Student: The target is a sulfurtransferase of the TusA family: MIDDTLDCTGLMCPMPIVKLAKKMKEMESGKVLELVADDVGSKEDVPAWCNRTGNELVDQKEEGGKFIYYVKKK

The starting antibody Fv is: VH: QVQLQESGPGLVKPSETLSLTCAVSGHSISSRGDWGWIRQPPGRGLEWIGSIDDRRITNTNPSLKSRATISVDTSKNQFSLKLNSVTAADTAVYYCARMSNRGFGIDYWGQGTLVTVSS VL: DIQLTQSPSFLSASVGDRVTIICRASQGISVRLAWYQQKPGKAPKLLIYAAILEESGVPSRFSGSGSGTEFTLTISSLQPEDFATYYCQQNYNGIWTFGQGTKVEIK

Predicted structure:
Amino acid sequence: MIDDTLDCTGLMCPMPIVKLAKKMKEMESGKVLELVADDVGSKEDVPAWCNRTGNELVDQKEEGGKFIYYVKKK
Amino acid sequence: QVQLQESGPGLVKPSETLSLTCAVSGHSISSRGDWGWIRQPPGRGLEWIGSIDDRRITNTNPSLKSRATISVDTSKNQFSLKLNSVTAADTAVYYCARMSNRGFGIDYWGQGTLVTVSS
Amino acid sequence: DIQLTQSPSFLSASVGDRVTIICRASQGISVRLAWYQQKPGKAPKLLIYAAILEESGVPSRFSGSGSGTEFTLTISSLQPEDFATYYCQQNYNGIWTFGQGTKVEIK
């Protein structure tokens, strides 16, 4: 279940992470955010940020030149 | 919890090689992250030496690139610094650290070890 | 090599004061800047990363702002434990540099 979506297409690293971090501050524990990016750097950045902060990357996929991440707030 | 601990000789003679090892606990060095070294001469500011990633790709301060080698031993969960041809200018507290070259900063630091270069 | 210059290098302040430290980069570094606190005899401690994001466990009185070439660390109400030296650091092009430090002392 996806509780919110954050569109970071057109943004280059580290801006998707800055937006992700800000969004996570306002989300409740256990909620899932869909993050959409098109910068290839996000493939390393999003998992690294989740690991560092304790938020869970529950799934990811690539679709139509985009990288989609499902991040669960701890 | 991630902990980093420097070890190595505290006294090194001029022209010899400074050699330090960082033991990492609470986290696998083979996981994502860059591992590296920063130094601080007594009473002075911080200077980055270099880092190594999980693919053994290094990035080194250009001013030290000819003298500094950073390596990793995944079986011991350790990484190391060798600095050749030292002089008194290399006297400093040496920190090992977990780094991020993607804007996330240096979130884990060792406690630091003083290395003195003196006859 | 990207140089970082901190202002001021030395600051005398009282408990409760609002403290502002500026870090200027010699070229644009986007938001790839971090702030550290260092107490004597201790390793630096990360306060702020990506210019504006607070590290976990950092008191809310610490905040970062800026992008490009000018960045600010603010302590909204200085506490006794905040007397320390503060460093900015950038890693924009894979070459890491630090500012010269700002020592915050008791007035």

All structures and effects on binding here are computed predictions, not measurements.

What do tyrosine in place of L:Ile52 and leucine in place of L:Glu55 do to binding? I'm numbering each chain sequentially, with H: for heavy, L: for light and no prefix for the target.

Tutor: They're predicted to weaken it greatly. Originally, L:Ile52 rests against Val18 and L:Glu55 forms a salt bridge with Arg52. The mutant can't be placed reliably, so blaming the lost charge or the added bulk is conjecture.

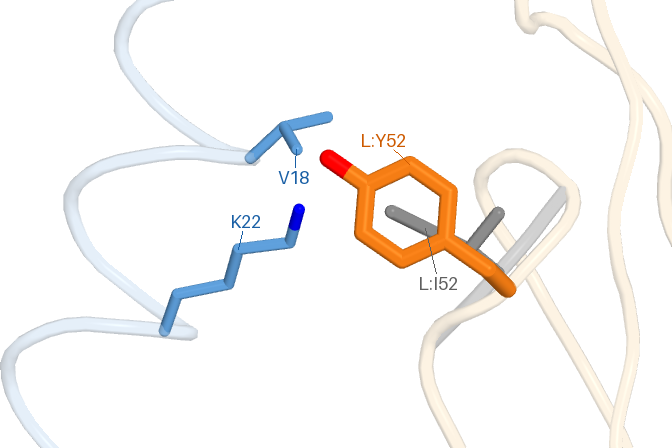
Tyrosine (orange) in place of L:Ile52 (gray), overlaid on the earlier pose, with the target's Val18 and Lys22 in blue. Throughout, dashed lines are the polar contacts of just the one model drawn; some don't hold up in repeat predictions, and the text doesn't count them.

Student: Do asparagine in place of H:Arg102 and threonine in place of L:Ser30 weaken or strengthen binding?

Tutor: They weaken it in the model, so the starting design stays. H:Arg102 pairs with Glu44 and Asp45 and hydrogen-bonds to the Gly41 backbone, while L:Ser30 has no stable contact. The new pose is uncertain, but a short, neutral asparagine cannot replace those salt bridges.

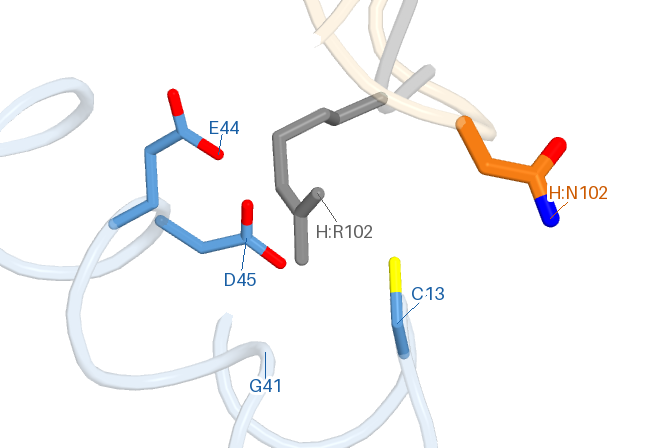
Asparagine in place of H:Arg102, with Gly41, Glu44 and Asp45.

Student: How's binding affected by leucine in place of H:Phe104?

Tutor: Positively, by prediction, making this the best design so far. Both residues sit against Ile17 and Asp45 and hydrogen-bond to Arg52 through their backbone. Now L:Tyr49 also packs against Trp49, and L:Leu53 against Ile17, so the smaller side chain may let the light chain settle closer.

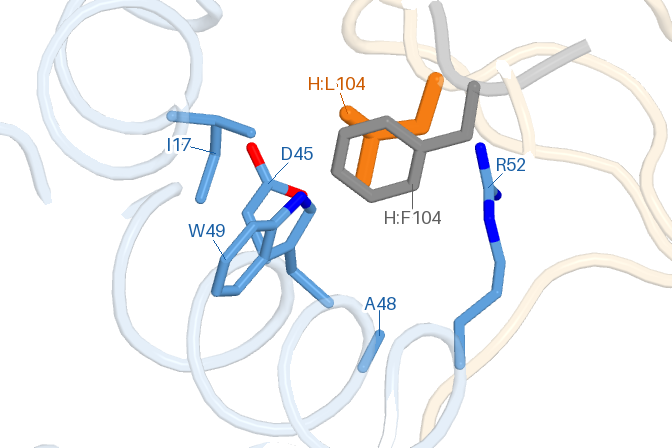
Leucine in place of H:Phe104, with Ile17, Asp45, Trp49 and Arg52.

Student: Building on that, what do proline in place of H:Asp107 and glutamate in place of L:Ile52 do?

Tutor: They strengthen predicted binding, and both are kept. Proline gives up a salt bridge to Arg52 but still lies against it. Glutamate trades contact with Val18 for a salt bridge to Lys22. That pairing plausibly helps, though the edits' effects can't be separated.

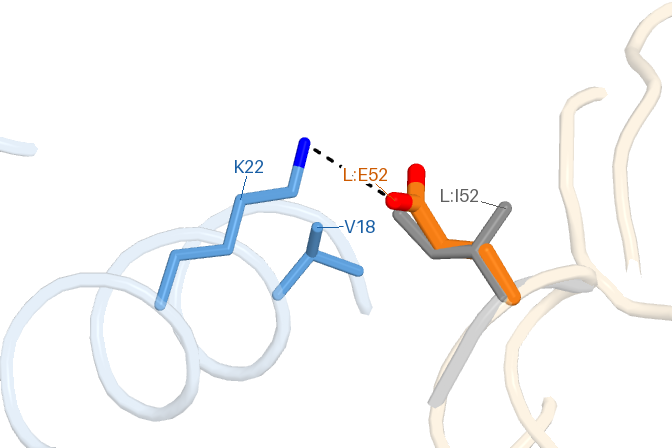
Glutamate in place of L:Ile52, with Val18 and Lys22.

Student: Do aspartate in place of H:Arg32 and glycine in place of L:Ala50 weaken or strengthen binding?

Tutor: They're expected to weaken it sharply, and are dropped. Aspartate loses arginine's hydrogen bond to the Lys43 backbone and its contact with Glu44, which may repel an acid. Glycine loses alanine's contact with Pro14 and only grazes Val18. Either change could be costly.

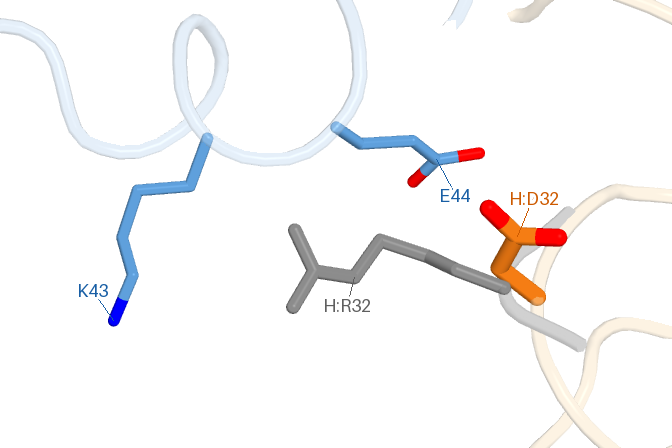
Aspartate in place of H:Arg32, with Lys43 and Glu44.

Student: How's binding affected by histidine in place of H:Asp54 and aspartate in place of L:Asn91?

Tutor: Positively in the model, so both carry forward. Neither position contacts the target consistently, before or after, and L:Arg32 stops leaning on Pro14. The contacts don't explain this gain.

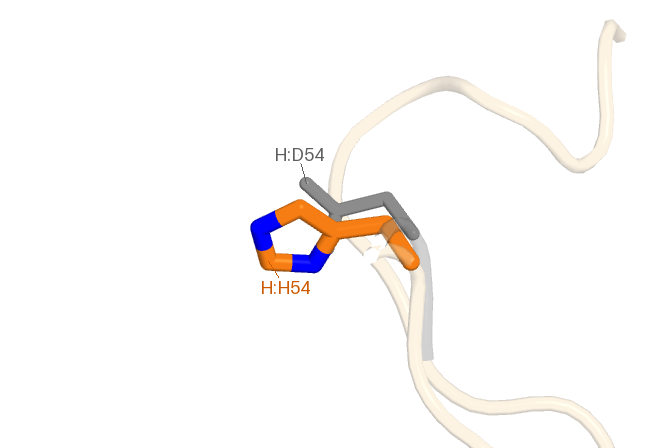
Histidine in place of H:Asp54, with no target residue close enough to show.

Student: What does proline in place of H:Asn101 do to binding?

Tutor: It strengthens computed binding and joins the best design so far. Asparagine only brushes Glu44, and proline only brushes Asp45. However, H:Ser100 gains a hydrogen bond to Arg52, and H:Leu104 reaches Pro14. Proline restricts the backbone, so it may hold this loop, CDR-H3, in a useful shape.

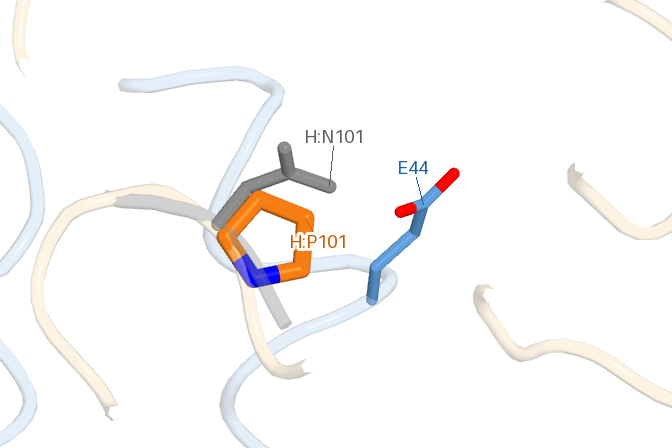
Proline in place of H:Asn101, with Glu44.

Student: Do tyrosine in place of H:Pro107 and glutamine in place of L:Glu55 weaken or strengthen binding?

Tutor: The prediction is weaker binding, so neither stays. Tyrosine still meets Arg52, but glutamine reduces a salt bridge with that residue to a hydrogen bond. H:Ser100 and L:Tyr49 lose their Arg52 contacts, and H:Leu104 leaves Pro14. New contacts from H:Tyr108 to Asn51 and Arg52 apparently don't compensate.

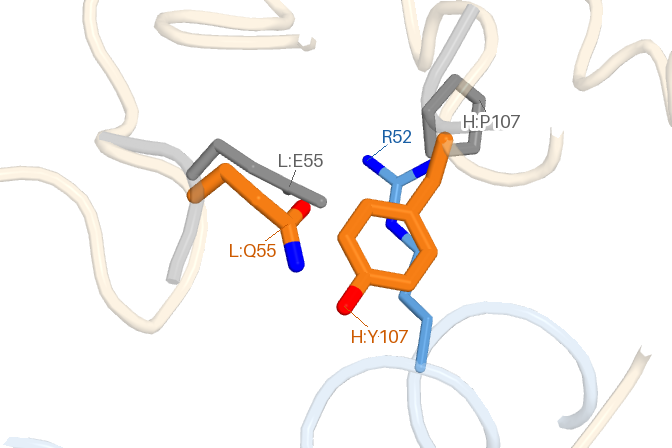
Tyrosine in place of H:Pro107 and glutamine in place of L:Glu55, with Arg52.

Student: How's binding affected by isoleucine in place of H:Leu104?

Tutor: Very negatively, the model says, so leucine remains. Isoleucine keeps the contacts with Pro14, Ile17 and Arg52 but loses Asp45, and L:Tyr49 comes away from Arg52. The two side chains are the same size, so branching nearer the backbone probably spoils the fit.

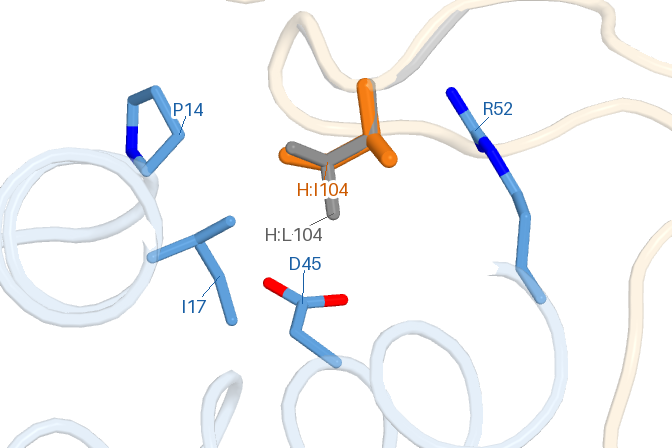
Isoleucine in place of H:Leu104, with Pro14, Ile17, Asp45 and Arg52.

Student: What do phenylalanine in place of H:Leu104 and arginine in place of L:Tyr49 do?

Tutor: They greatly weaken predicted binding and are discarded. The framework tyrosine hydrogen-bonds to Trp49 and nestles against it. Arginine loses both interactions and puts positive charge beside Arg52, which likely repels it. Phenylalanine keeps leucine's packing but lacks the backbone bond to Arg52, and H:Ser100 and H:Pro107 also let go of that residue. New light-chain contacts with Met12 and Met15 don't rescue the mutant.

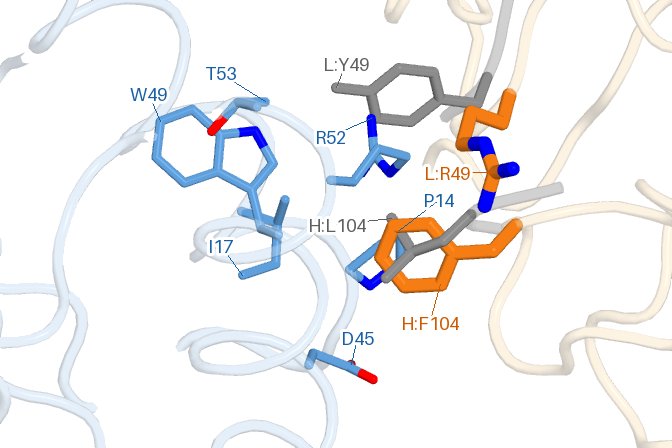
Phenylalanine in place of H:Leu104 and arginine in place of L:Tyr49, with Ile17, Trp49 and Arg52.

Student: Does tyrosine in place of H:Arg32 weaken or strengthen binding?

Tutor: Neither; modelled binding is about steady, and arginine stays. The hydrogen bond to the Lys43 backbone gives way to packing against Glu44, suggesting that positive charge isn't essential here.

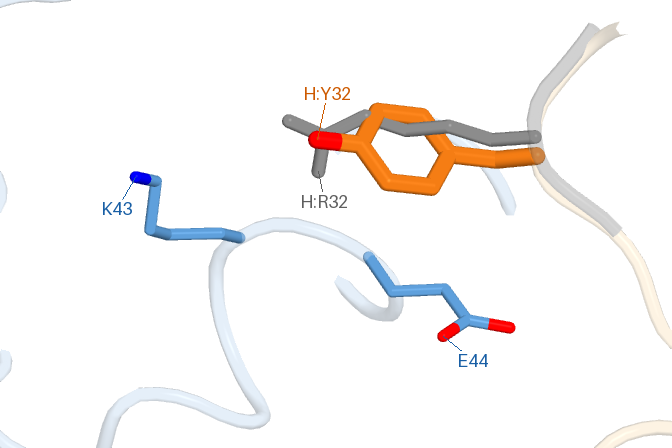
Tyrosine in place of H:Arg32, with Lys43 and Glu44.

Student: How's binding affected by glutamate in place of H:Arg32 and tyrosine in place of L:Arg32?

Tutor: Negatively, by prediction, so both arginines remain. Tyrosine preserves a hydrogen bond to the Cys13 backbone and adds packing against Cys13 and Pro14, and H:Pro101 gains contacts too. But glutamate loses the Lys43 bond, and H:Arg102 loses its salt bridge to Asp45. Both mutants with an acid replacing H:Arg32 fare poorly, which fits repulsion by Glu44, though each carries a second edit.

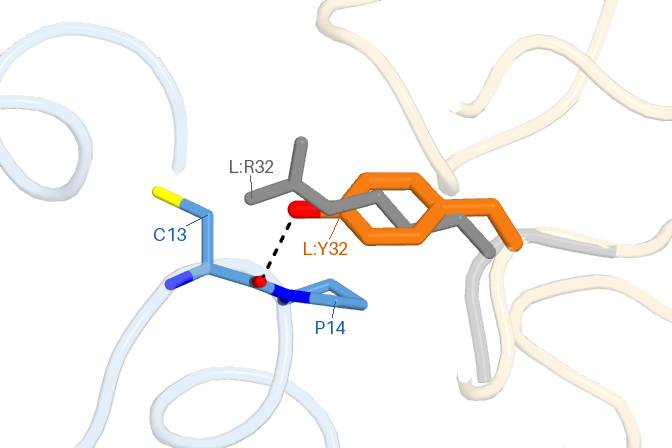
Tyrosine in place of L:Arg32, with Cys13 and Pro14.

Student: What do tryptophan in place of H:Tyr108 and serine in place of L:Val31 do?

Tutor: Nothing notable; computed binding holds steady, and neither is adopted. Either aromatic ring merely skims Arg52, and serine touches Pro14 as valine does. H:Leu104 slips off Pro14 without evident cost.

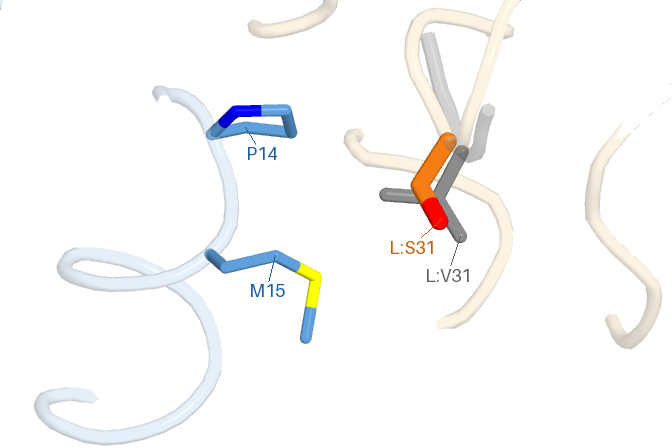
Serine in place of L:Val31, with Pro14 and Met15.

Student: Does alanine in place of L:Leu53 weaken or strengthen binding?

Tutor: It's predicted to weaken it, so leucine is retained. From CDR-L2, leucine covers Ile17, Val18 and Ala21, a hydrophobic patch on a target helix. Alanine makes no lasting contact, presumably being too short, and L:Tyr49 also loses touch with Arg52.

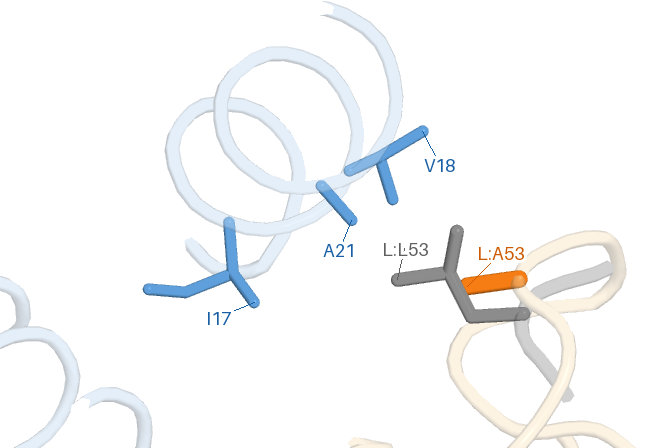
Alanine in place of L:Leu53, with Ile17, Val18 and Ala21.

Student: How's binding affected by aspartate in place of H:Ser100 and aspartate in place of L:Glu52?

Tutor: It isn't, really, in the model, and the best design so far stands. Serine's hydrogen bond to Arg52 becomes a salt bridge, while the shorter light-chain acid still reaches Lys22. Another charge pair needn't help, perhaps because L:Glu55 already partners Arg52.

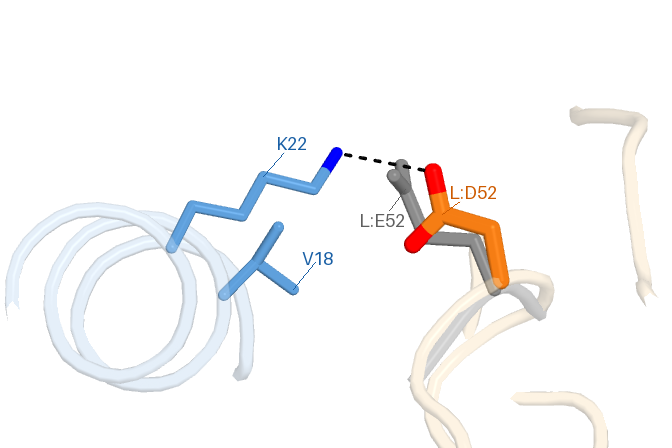
Aspartate in place of L:Glu52, with Val18 and Lys22.

Student: Which design is best overall?

Tutor: The one carrying H:His54, H:Pro101, H:Leu104, H:Pro107, L:Glu52 and L:Asp91. It's predicted to bind far better than the start, with a confidently modelled interface: VH: QVQLQESGPGLVKPSETLSLTCAVSGHSISSRGDWGWIRQPPGRGLEWIGSIDHRRITNTNPSLKSRATISVDTSKNQFSLKLNSVTAADTAVYYCARMSPRGLGIPYWGQGTLVTVSS VL: DIQLTQSPSFLSASVGDRVTIICRASQGISVRLAWYQQKPGKAPKLLIYAAELEESGVPSRFSGSGSGTEFTLTISSLQPEDFATYYCQQDYNGIWTFGQGTKVEIK

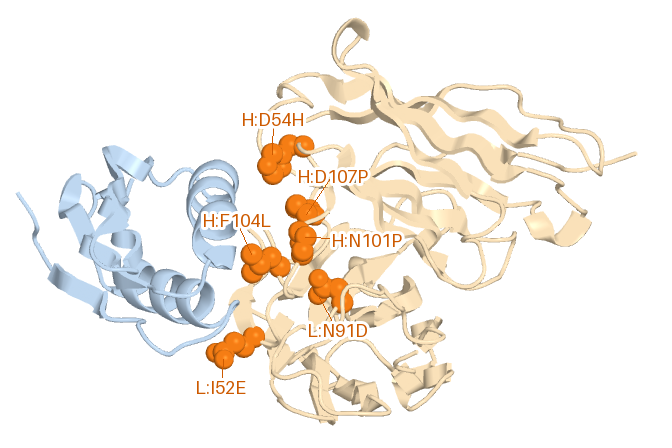
The final complex, with the target pale blue, the binder pale orange and the changed side chains as orange spheres.

Student: What does this target want from a binder?

Tutor: The predictions favor well-fitted hydrophobic side chains around Ile17, with single edits supporting H:Leu104 and L:Leu53. They also favor H:Pro101, probably for loop shape.

Around that core, they favor complementary charges, although this evidence comes from paired edits: H:Arg102 for Glu44 and Asp45, L:Glu52 or aspartate for Lys22, and L:Glu55 for Arg52. L:Glu54, never varied, pairs with Lys25, and the aromatic L:Tyr49 spans Trp49 and Arg52.

They argue against isoleucine or phenylalanine in place of H:Leu104, and against trimming L:Leu53. More tentatively, they discourage removing the charges of H:Arg102 or L:Glu55, putting an acid in place of H:Arg32, or bringing positive charge up to Arg52.